# Nanobody recognition of the carboxypeptidase Z FZ domain

The site on the FZ domain of chicken carboxypeptidase Z poses a mixed chemical problem. Its helices and loops set aliphatic and aromatic side chains among carboxylates and polar backbone groups. A binder must fit this uneven surface while compensating any polar group that it screens from water.

Target sequence: AQKAKCVDISLSSCTDVTYTQTMYPNFLDQKSREVIEYSSEYILISVLHNLLQGECNPDLRLLGCSVLAPQCEKDKVIKPCRHVCENLKKNCLSAFDAIDMAWPYFLDCDRFFAGEEEGCFDP

Starting nanobody sequence: QVQLQESGGGLVQPGSSLRLSCAASGFTFRDHSMHWVRQAPGKGPEWVSSIRRKANKTNYATSVKGRFSISRDNPSKTLYLQMNSLRPEDSAVYYCARDDFPRDGGYTYAGVYRGQGTQVTVSS

Structure prediction before any mutation:
């Protein structure tokens, strides 16, 4: 493969993020827009968006976008901030309980999110 | 292992009906909420409908409400989607999906399992 570089975001559910470029592979080692577009992780965002009935939306979808299509600047990927994930998870626990769904594995705040001391993106 | 297999798609004319099935295996079907999701080429995934474990609560996207009906048969481990009054904009690959809830105290978080999908094409 050639040297990795930033590309335009083309995932239709992620057009309203505040950045315009991402890089493949993402934090889940998904190597193309097509792989992501048909992935279970991307599908789950749509399921949750609708079942949560506006609670946690659009913040949950945007958090998912920040993992699946992370911000890329100057050919470097920037991890989203952990405190954003932790705050959203805390505020959404009752909504997730109401729909009988657990917090998504790919939004694990310890695995895919960085502390502010590491330089992170606040989606 | 967890397997979901969708069937029942096809090429139909507007106004027609189709019934999709999703055969489930490798897990205790009655313990999970089930969902239908569809995706047309170049579009993001669109949630269609959900049904709770005991079939006592159903939810529908506004674009299909009144036309589509989700049901399940727990003894046969089968999820269904009855699609009536089909329109060209209903054309998509339809997937059934199961949320995954941690069962035995593990630290894994829920994901989504889905099958390979079944193509529905509605053309005039």
């Amino acid at each position: 493969a050639q040297k990795a570089k930033c590309v335009d975001i083309s995932l239709s559910s992620c057009t309203d993020v505040t950045y315009t470029q991402t890089m493949y592979p993402n934090f889940l080692d998904q190597k193309s827009r097509e792989v992501i577009e048909y992935s279970s992780e991307y599908i789950l965002i749509s399921v949750l968006h609708n079942l949560l009935q506006g609670e946690c939306n659009p913040d949950l979808r945007l958090l998912g976008c920040s993992v699946l299509a992370p911000q890329c600047e100057k050919d470097k990927v920037i991890k989203p901030c952990r405190h954003v994930c932790e705050n959203l998870k805390k505020n959404c626990l009752s909504a997730f309980d109401a729909i009988d769904m657990a917090w998504p594995y790919f939004l694990d705040c310890d695995r895919f999110f960085a502390g502010e001391e590491e330089g992170c993106f606040d989606p | 292992q967890v397997q979901l297999q969708e069937s029942g798609g096809g090429l139909v004319q507007p106004g027609s009906s189709l019934r999709l099935s999703c055969a489930a295996s490798g897990f205790t079907f009655r313990d999970h909420s089930m969902h239908w999701v569809r995706q047309a080429p170049g579009k993001g995934p669109e949630w269609v409908s959900s049904i709770r474990r005991k079939a006592n609560k159903t939810n529908y996207a506004t674009s299909v409400k009144g036309r589509f009906s989700i049901s399940r048969d727990n003894p046969s481990k089968t999820l269904y989607l009855q699609m009536n009054s089909l329109r060209p904009e209903d054309s998509a690959v339809y997937y059934c999906a199961r949320d995954d809830f941690p069962r035995d105290g593990g630290y894994t978080y829920a994901g989504v399992y889905r099958g390979q999908g079944t193509q529905v094409t509605v053309s005039s």

All structures and binding effects described here are computed predictions, and none is an experimental measurement. Residues are numbered sequentially along each chain, without an antibody numbering scheme. Every mutation is in the nanobody, and each variant is built from and compared with the current lead, initially the starting design.

Variant 1. H35V replaces a CDR1 histidine with a small, branched hydrocarbon. The histidine's partners are unknown, because the starting design cannot be placed reliably on the target. Predicted affinity decreases. The variant has no dependable placement either, so contacts cannot explain the loss.

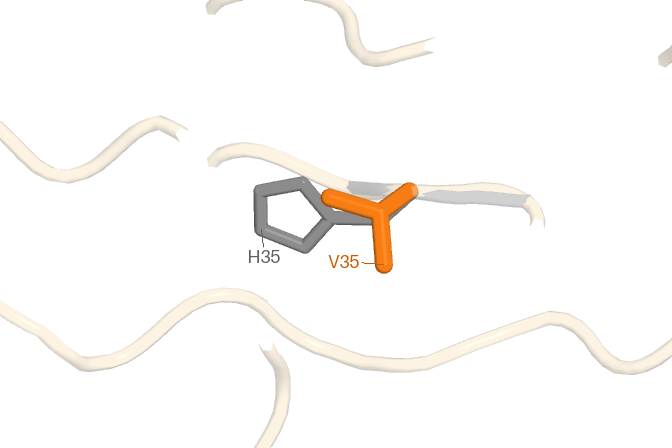
H35V, with the old binder laid onto the new pose, the old side chain gray and the new one orange; target residues, blue in close-ups, are too distant to appear here. These views use one predicted model apiece and draw its polar contacts as dashes; the text follows the consensus of the predictions, so the two can differ.

Variant 2. R53G removes a long, cationic CDR2 side chain with no assigned partner. The variant ranks about the same, and its binding mode is unresolved. The arginine appears to offer little net benefit in this background.

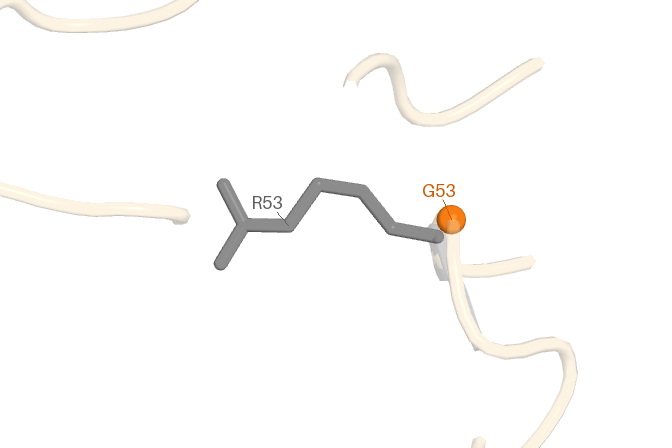
R53G, with the old binder laid onto the new pose and no target residue near enough to draw.

Variant 3. H35L/S50F puts hydrophobic groups in place of polar residues in CDR1 and CDR2, neither with known contacts. The pair is predicted to weaken binding and gives no reliable complex. Losing H35 may contribute, as in variant 1, but its effect cannot be separated from that of the bulky phenylalanine.

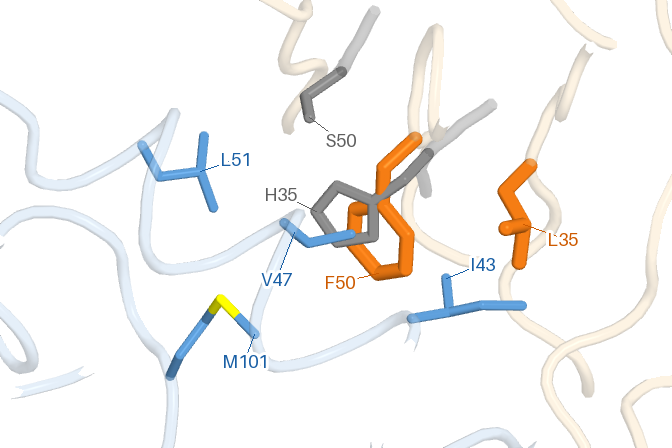
H35L/S50F with target residues I43, V47, L51 and M101.

Variant 4. S50D/R53W adds a carboxylate to CDR2 and trades its second arginine for an indole, at positions whose contacts are undefined. This variant ranks worse. Charge and bulk both change, and the geometry is too uncertain to show which matters.

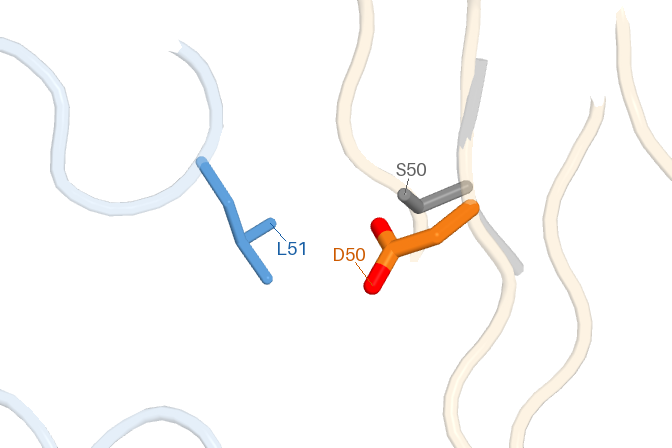
The S50D mutation with target residue L51.

Variant 5. R53Y changes the same CDR2 arginine alone, this time to a neutral aromatic residue. Predicted affinity is essentially unchanged, and no clear interface emerges. Arginine, glycine and tyrosine all rank alike, suggesting that position 53 is not what limits the current lead.

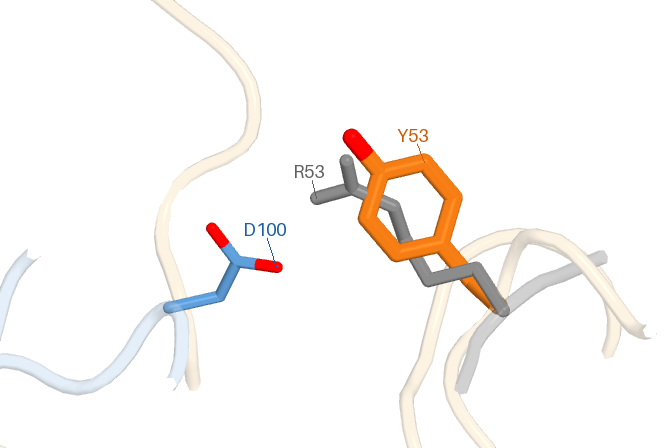
R53Y with target residue D100.

Variant 6. R52D/F101L reverses a charge in CDR2 and removes an aromatic ring from CDR3, where neither original residue has established partners. Binding is predicted to weaken. Without a trustworthy model of the complex, the cause remains open.

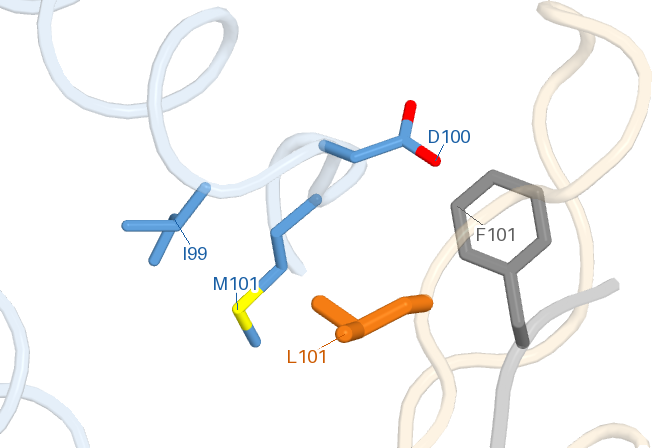
F101L with target I99, D100 and M101, the old binder laid onto the new pose.

Variant 7. D99G/Y109W deletes a carboxylate and enlarges an aromatic ring, both at CDR3 positions with undetermined contacts. The ranking holds level, and the orientation on the target is uncertain. The mutations may each be neutral, or their effects may cancel.

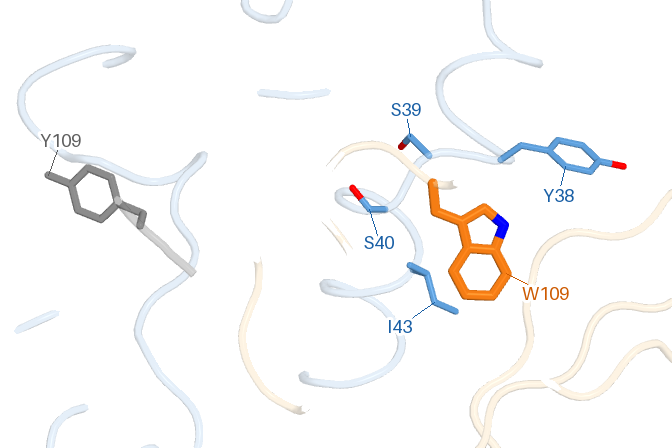
Y109W with target Y38, S39, S40 and I43, the old binder laid onto the new pose.

Variant 8. F101W expands a CDR3 phenyl ring, whose partners are unknown, to an indole. Predicted binding stays about the same. No contacts can be assigned with confidence, and extra aromatic surface here brings no evident advantage.

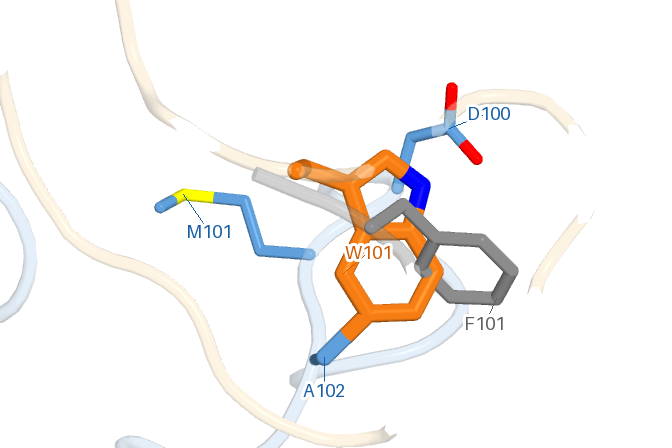
F101W with target residues D100, M101 and A102.

Variant 9. R52Y substitutes a phenol for the first CDR2 arginine, which likewise has no defined contacts. The variant ranks alongside the current lead. The tyrosine only grazes target A98 and I99, probably too lightly to add useful packing.

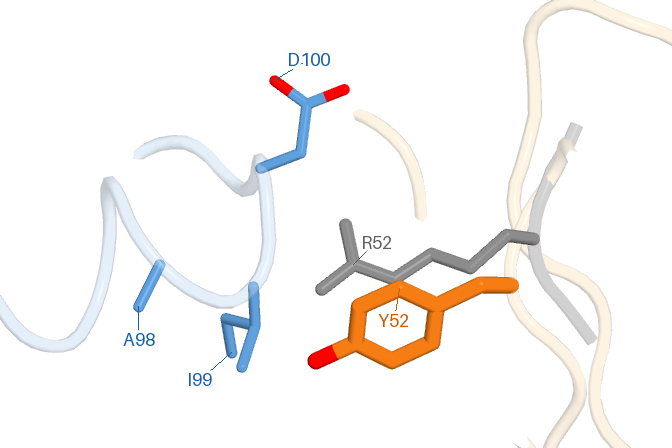
R52Y with target residues A98, I99 and D100.

Variant 10. A110S adds a hydroxyl to a small CDR3 residue of unknown role at the interface. Predicted affinity shows no real change, and the complex is too poorly defined to reveal whether the hydroxyl finds a partner. The starting design remains the current lead.

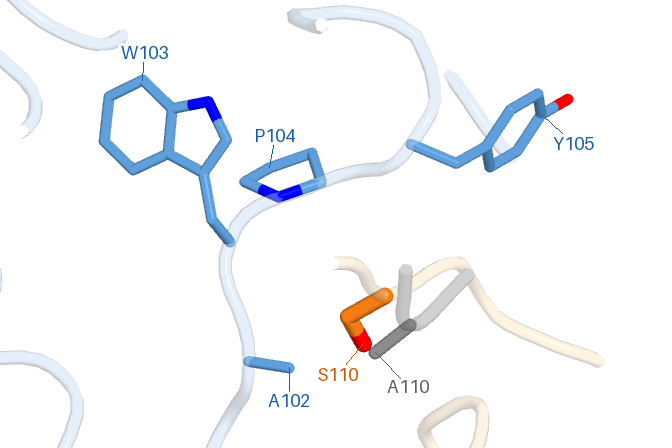
A110S with target residues A102, W103, P104 and Y105.

Variant 11. V112L lengthens an aliphatic side chain near the end of CDR3, where valine has no assignable contacts. The mutation is predicted to strengthen binding greatly, and this variant becomes the current lead. The nanobody now has a defined placement, with L112 lying against target I43 and L44 and forming a backbone hydrogen bond to target S40. Leucine branches one carbon farther from the backbone than valine, and this reach probably lets it engage the nonpolar face of the helix.

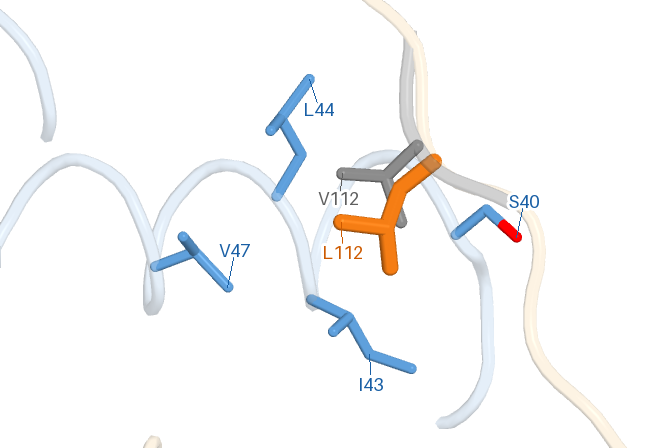
V112L with target residues S40, I43, L44 and V47.

Variant 12. N59G removes a CDR2 amide that rests against target L51. The variant ranks about the same and is not carried forward. Glycine keeps no persistent contact, but nanobody P45 gains a backbone hydrogen bond to target S46, while nanobody F101 and L112 gain packing against target Y105 and S40, respectively. Either the asparagine contributes little or these adjustments offset its loss.

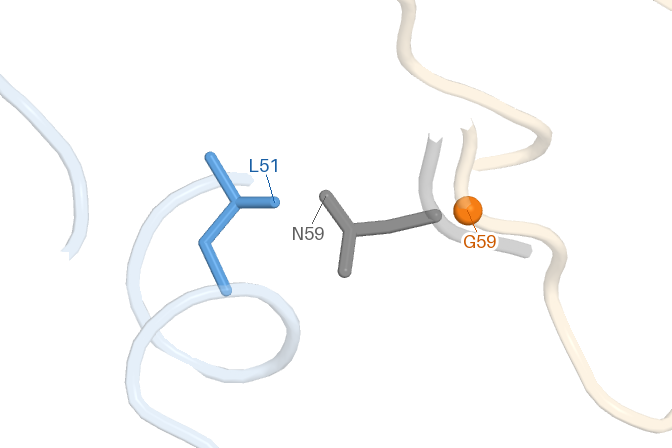
N59G with target residue L51.

Variant 13. D99T replaces a CDR3 aspartate lying against target M101 with a neutral, branched residue. Predicted affinity increases, and T99 joins L112 in the current lead. Threonine keeps the methionine contact and also reaches target L44. Nanobody P45 gains packing and a backbone hydrogen bond with target S46, and L112 gains packing with target S40, although similar changes bring no net benefit in variant 12. Threonine's methyl group probably suits these nonpolar neighbors better than a carboxylate, which is costly to dehydrate. Removing the charge may not suffice, since glycine gives no gain in variant 7, albeit with a second mutation and an earlier lead.

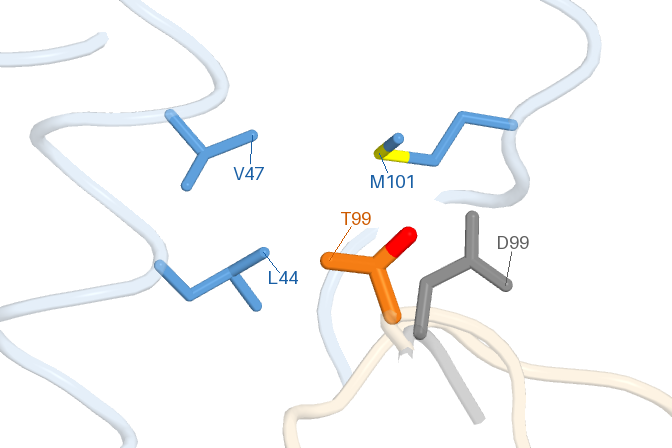
D99T with target residues L44, V47 and M101.

Variant 14. A55D/P102I adds an acid to CDR2 and exchanges a CDR3 proline for isoleucine. Neither original residue touches the target consistently. The variant ranks better, and both mutations pass into the current lead. D55 makes no lasting contact, whereas I102 meets the ring of target Y105. Nanobody F101 gains packing with target M101 and A102, and nanobody Y109 with target W103. In exchange, nanobody R52 loses its packing with target I99, and nanobody T99 with target L44. A better fit of CDR3 along the target loop is a plausible reason for the gain, but neither mutation is tested alone.

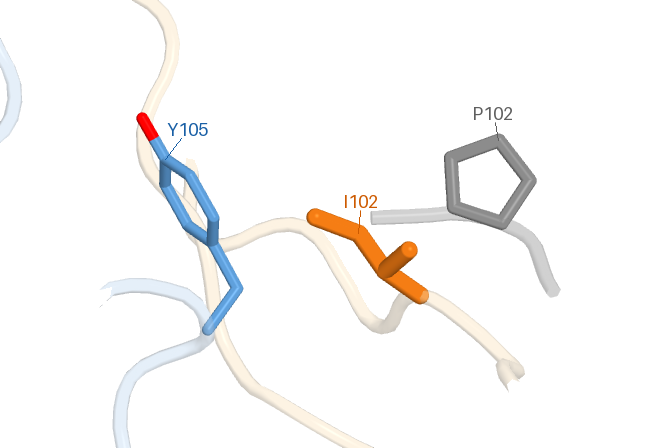
P102I with target Y105, the old binder laid onto the new pose.

Variant 15. I102P/L112V changes two CDR3 residues: the isoleucine that contacts target Y105, and the leucine that lies against target S40, I43 and L44. Predicted affinity decreases sharply, and the current lead stands. Valine still touches S40 and L44, but loses I43 and the backbone hydrogen bond to S40. Proline contacts target M101 and A102 instead of Y105, while nanobody F101 loses those same two partners. Variant 11 suggests that the shorter side chain at 112 accounts for part of the loss, and proline may add to it by reshaping CDR3.

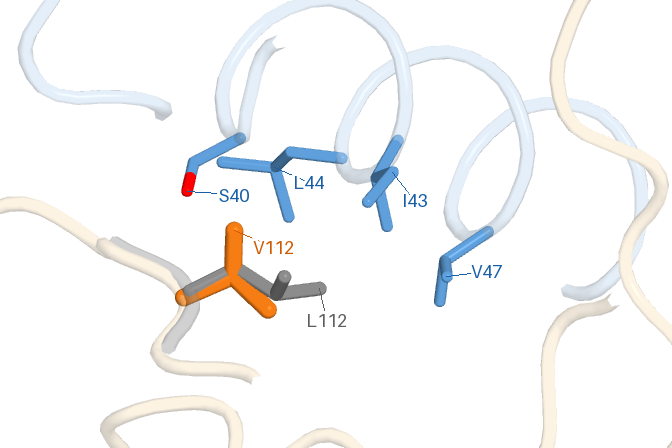
L112V with target residues S40, I43, L44 and V47.

The best design overall is variant 14, which carries A55D/D99T/P102I/V112L. It ranks far better than the starting design and has a confidently predicted interface.

Final nanobody sequence: QVQLQESGGGLVQPGSSLRLSCAASGFTFRDHSMHWVRQAPGKGPEWVSSIRRKDNKTNYATSVKGRFSISRDNPSKTLYLQMNSLRPEDSAVYYCARTDFIRDGGYTYAGLYRGQGTQVTVSS

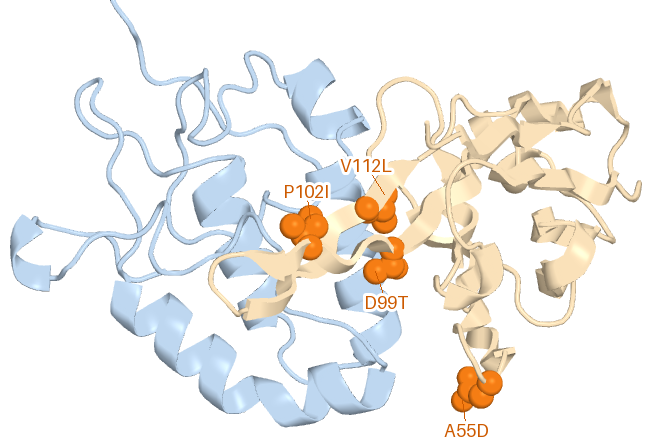
The whole final complex, with the target pale blue, the nanobody pale orange and the side chains that differ from the start as orange spheres.

The predictions favor a binder that covers the target's nonpolar helical face and pairs with the nearby loop. On the helical face, the clearest preference is for leucine at nanobody position 112, against target I43 and L44. Nanobody H35 contacts target V47, and framework residues V37, P45 and W47 together extend the cover across target Y42, I43, V47 and L51. Nanobody Q39 and R114 add hydrogen bonds to the target backbone at E37 and Y38, respectively.

Along the target loop, the models favor a small, neutral threonine at nanobody position 99 beside target M101, with nonpolar F101 and I102 nearby. The support for I102 is shared with D55. Nanobody Y109 lies along target W103, P104 and Y105 and hydrogen-bonds to target D108, while nanobody A110 pairs backbone to backbone with target W103 and Y105. In CDR2, R52 bonds to the backbone of target A98 and R53 forms a salt bridge with target D100, although both arginines are replaceable in the starting background. Nanobody D104 sits close to target D108, a possible repulsion that remains untested.

The predictions disfavor valine at nanobody positions 35 and 112, as well as the combinations H35L/S50F, S50D/R53W, R52D/F101L and I102P/L112V. Added aromatic bulk brings no predicted gain where it is tried. What the models appear to reward is a modest, uncharged side chain with the right reach for its nonpolar partner.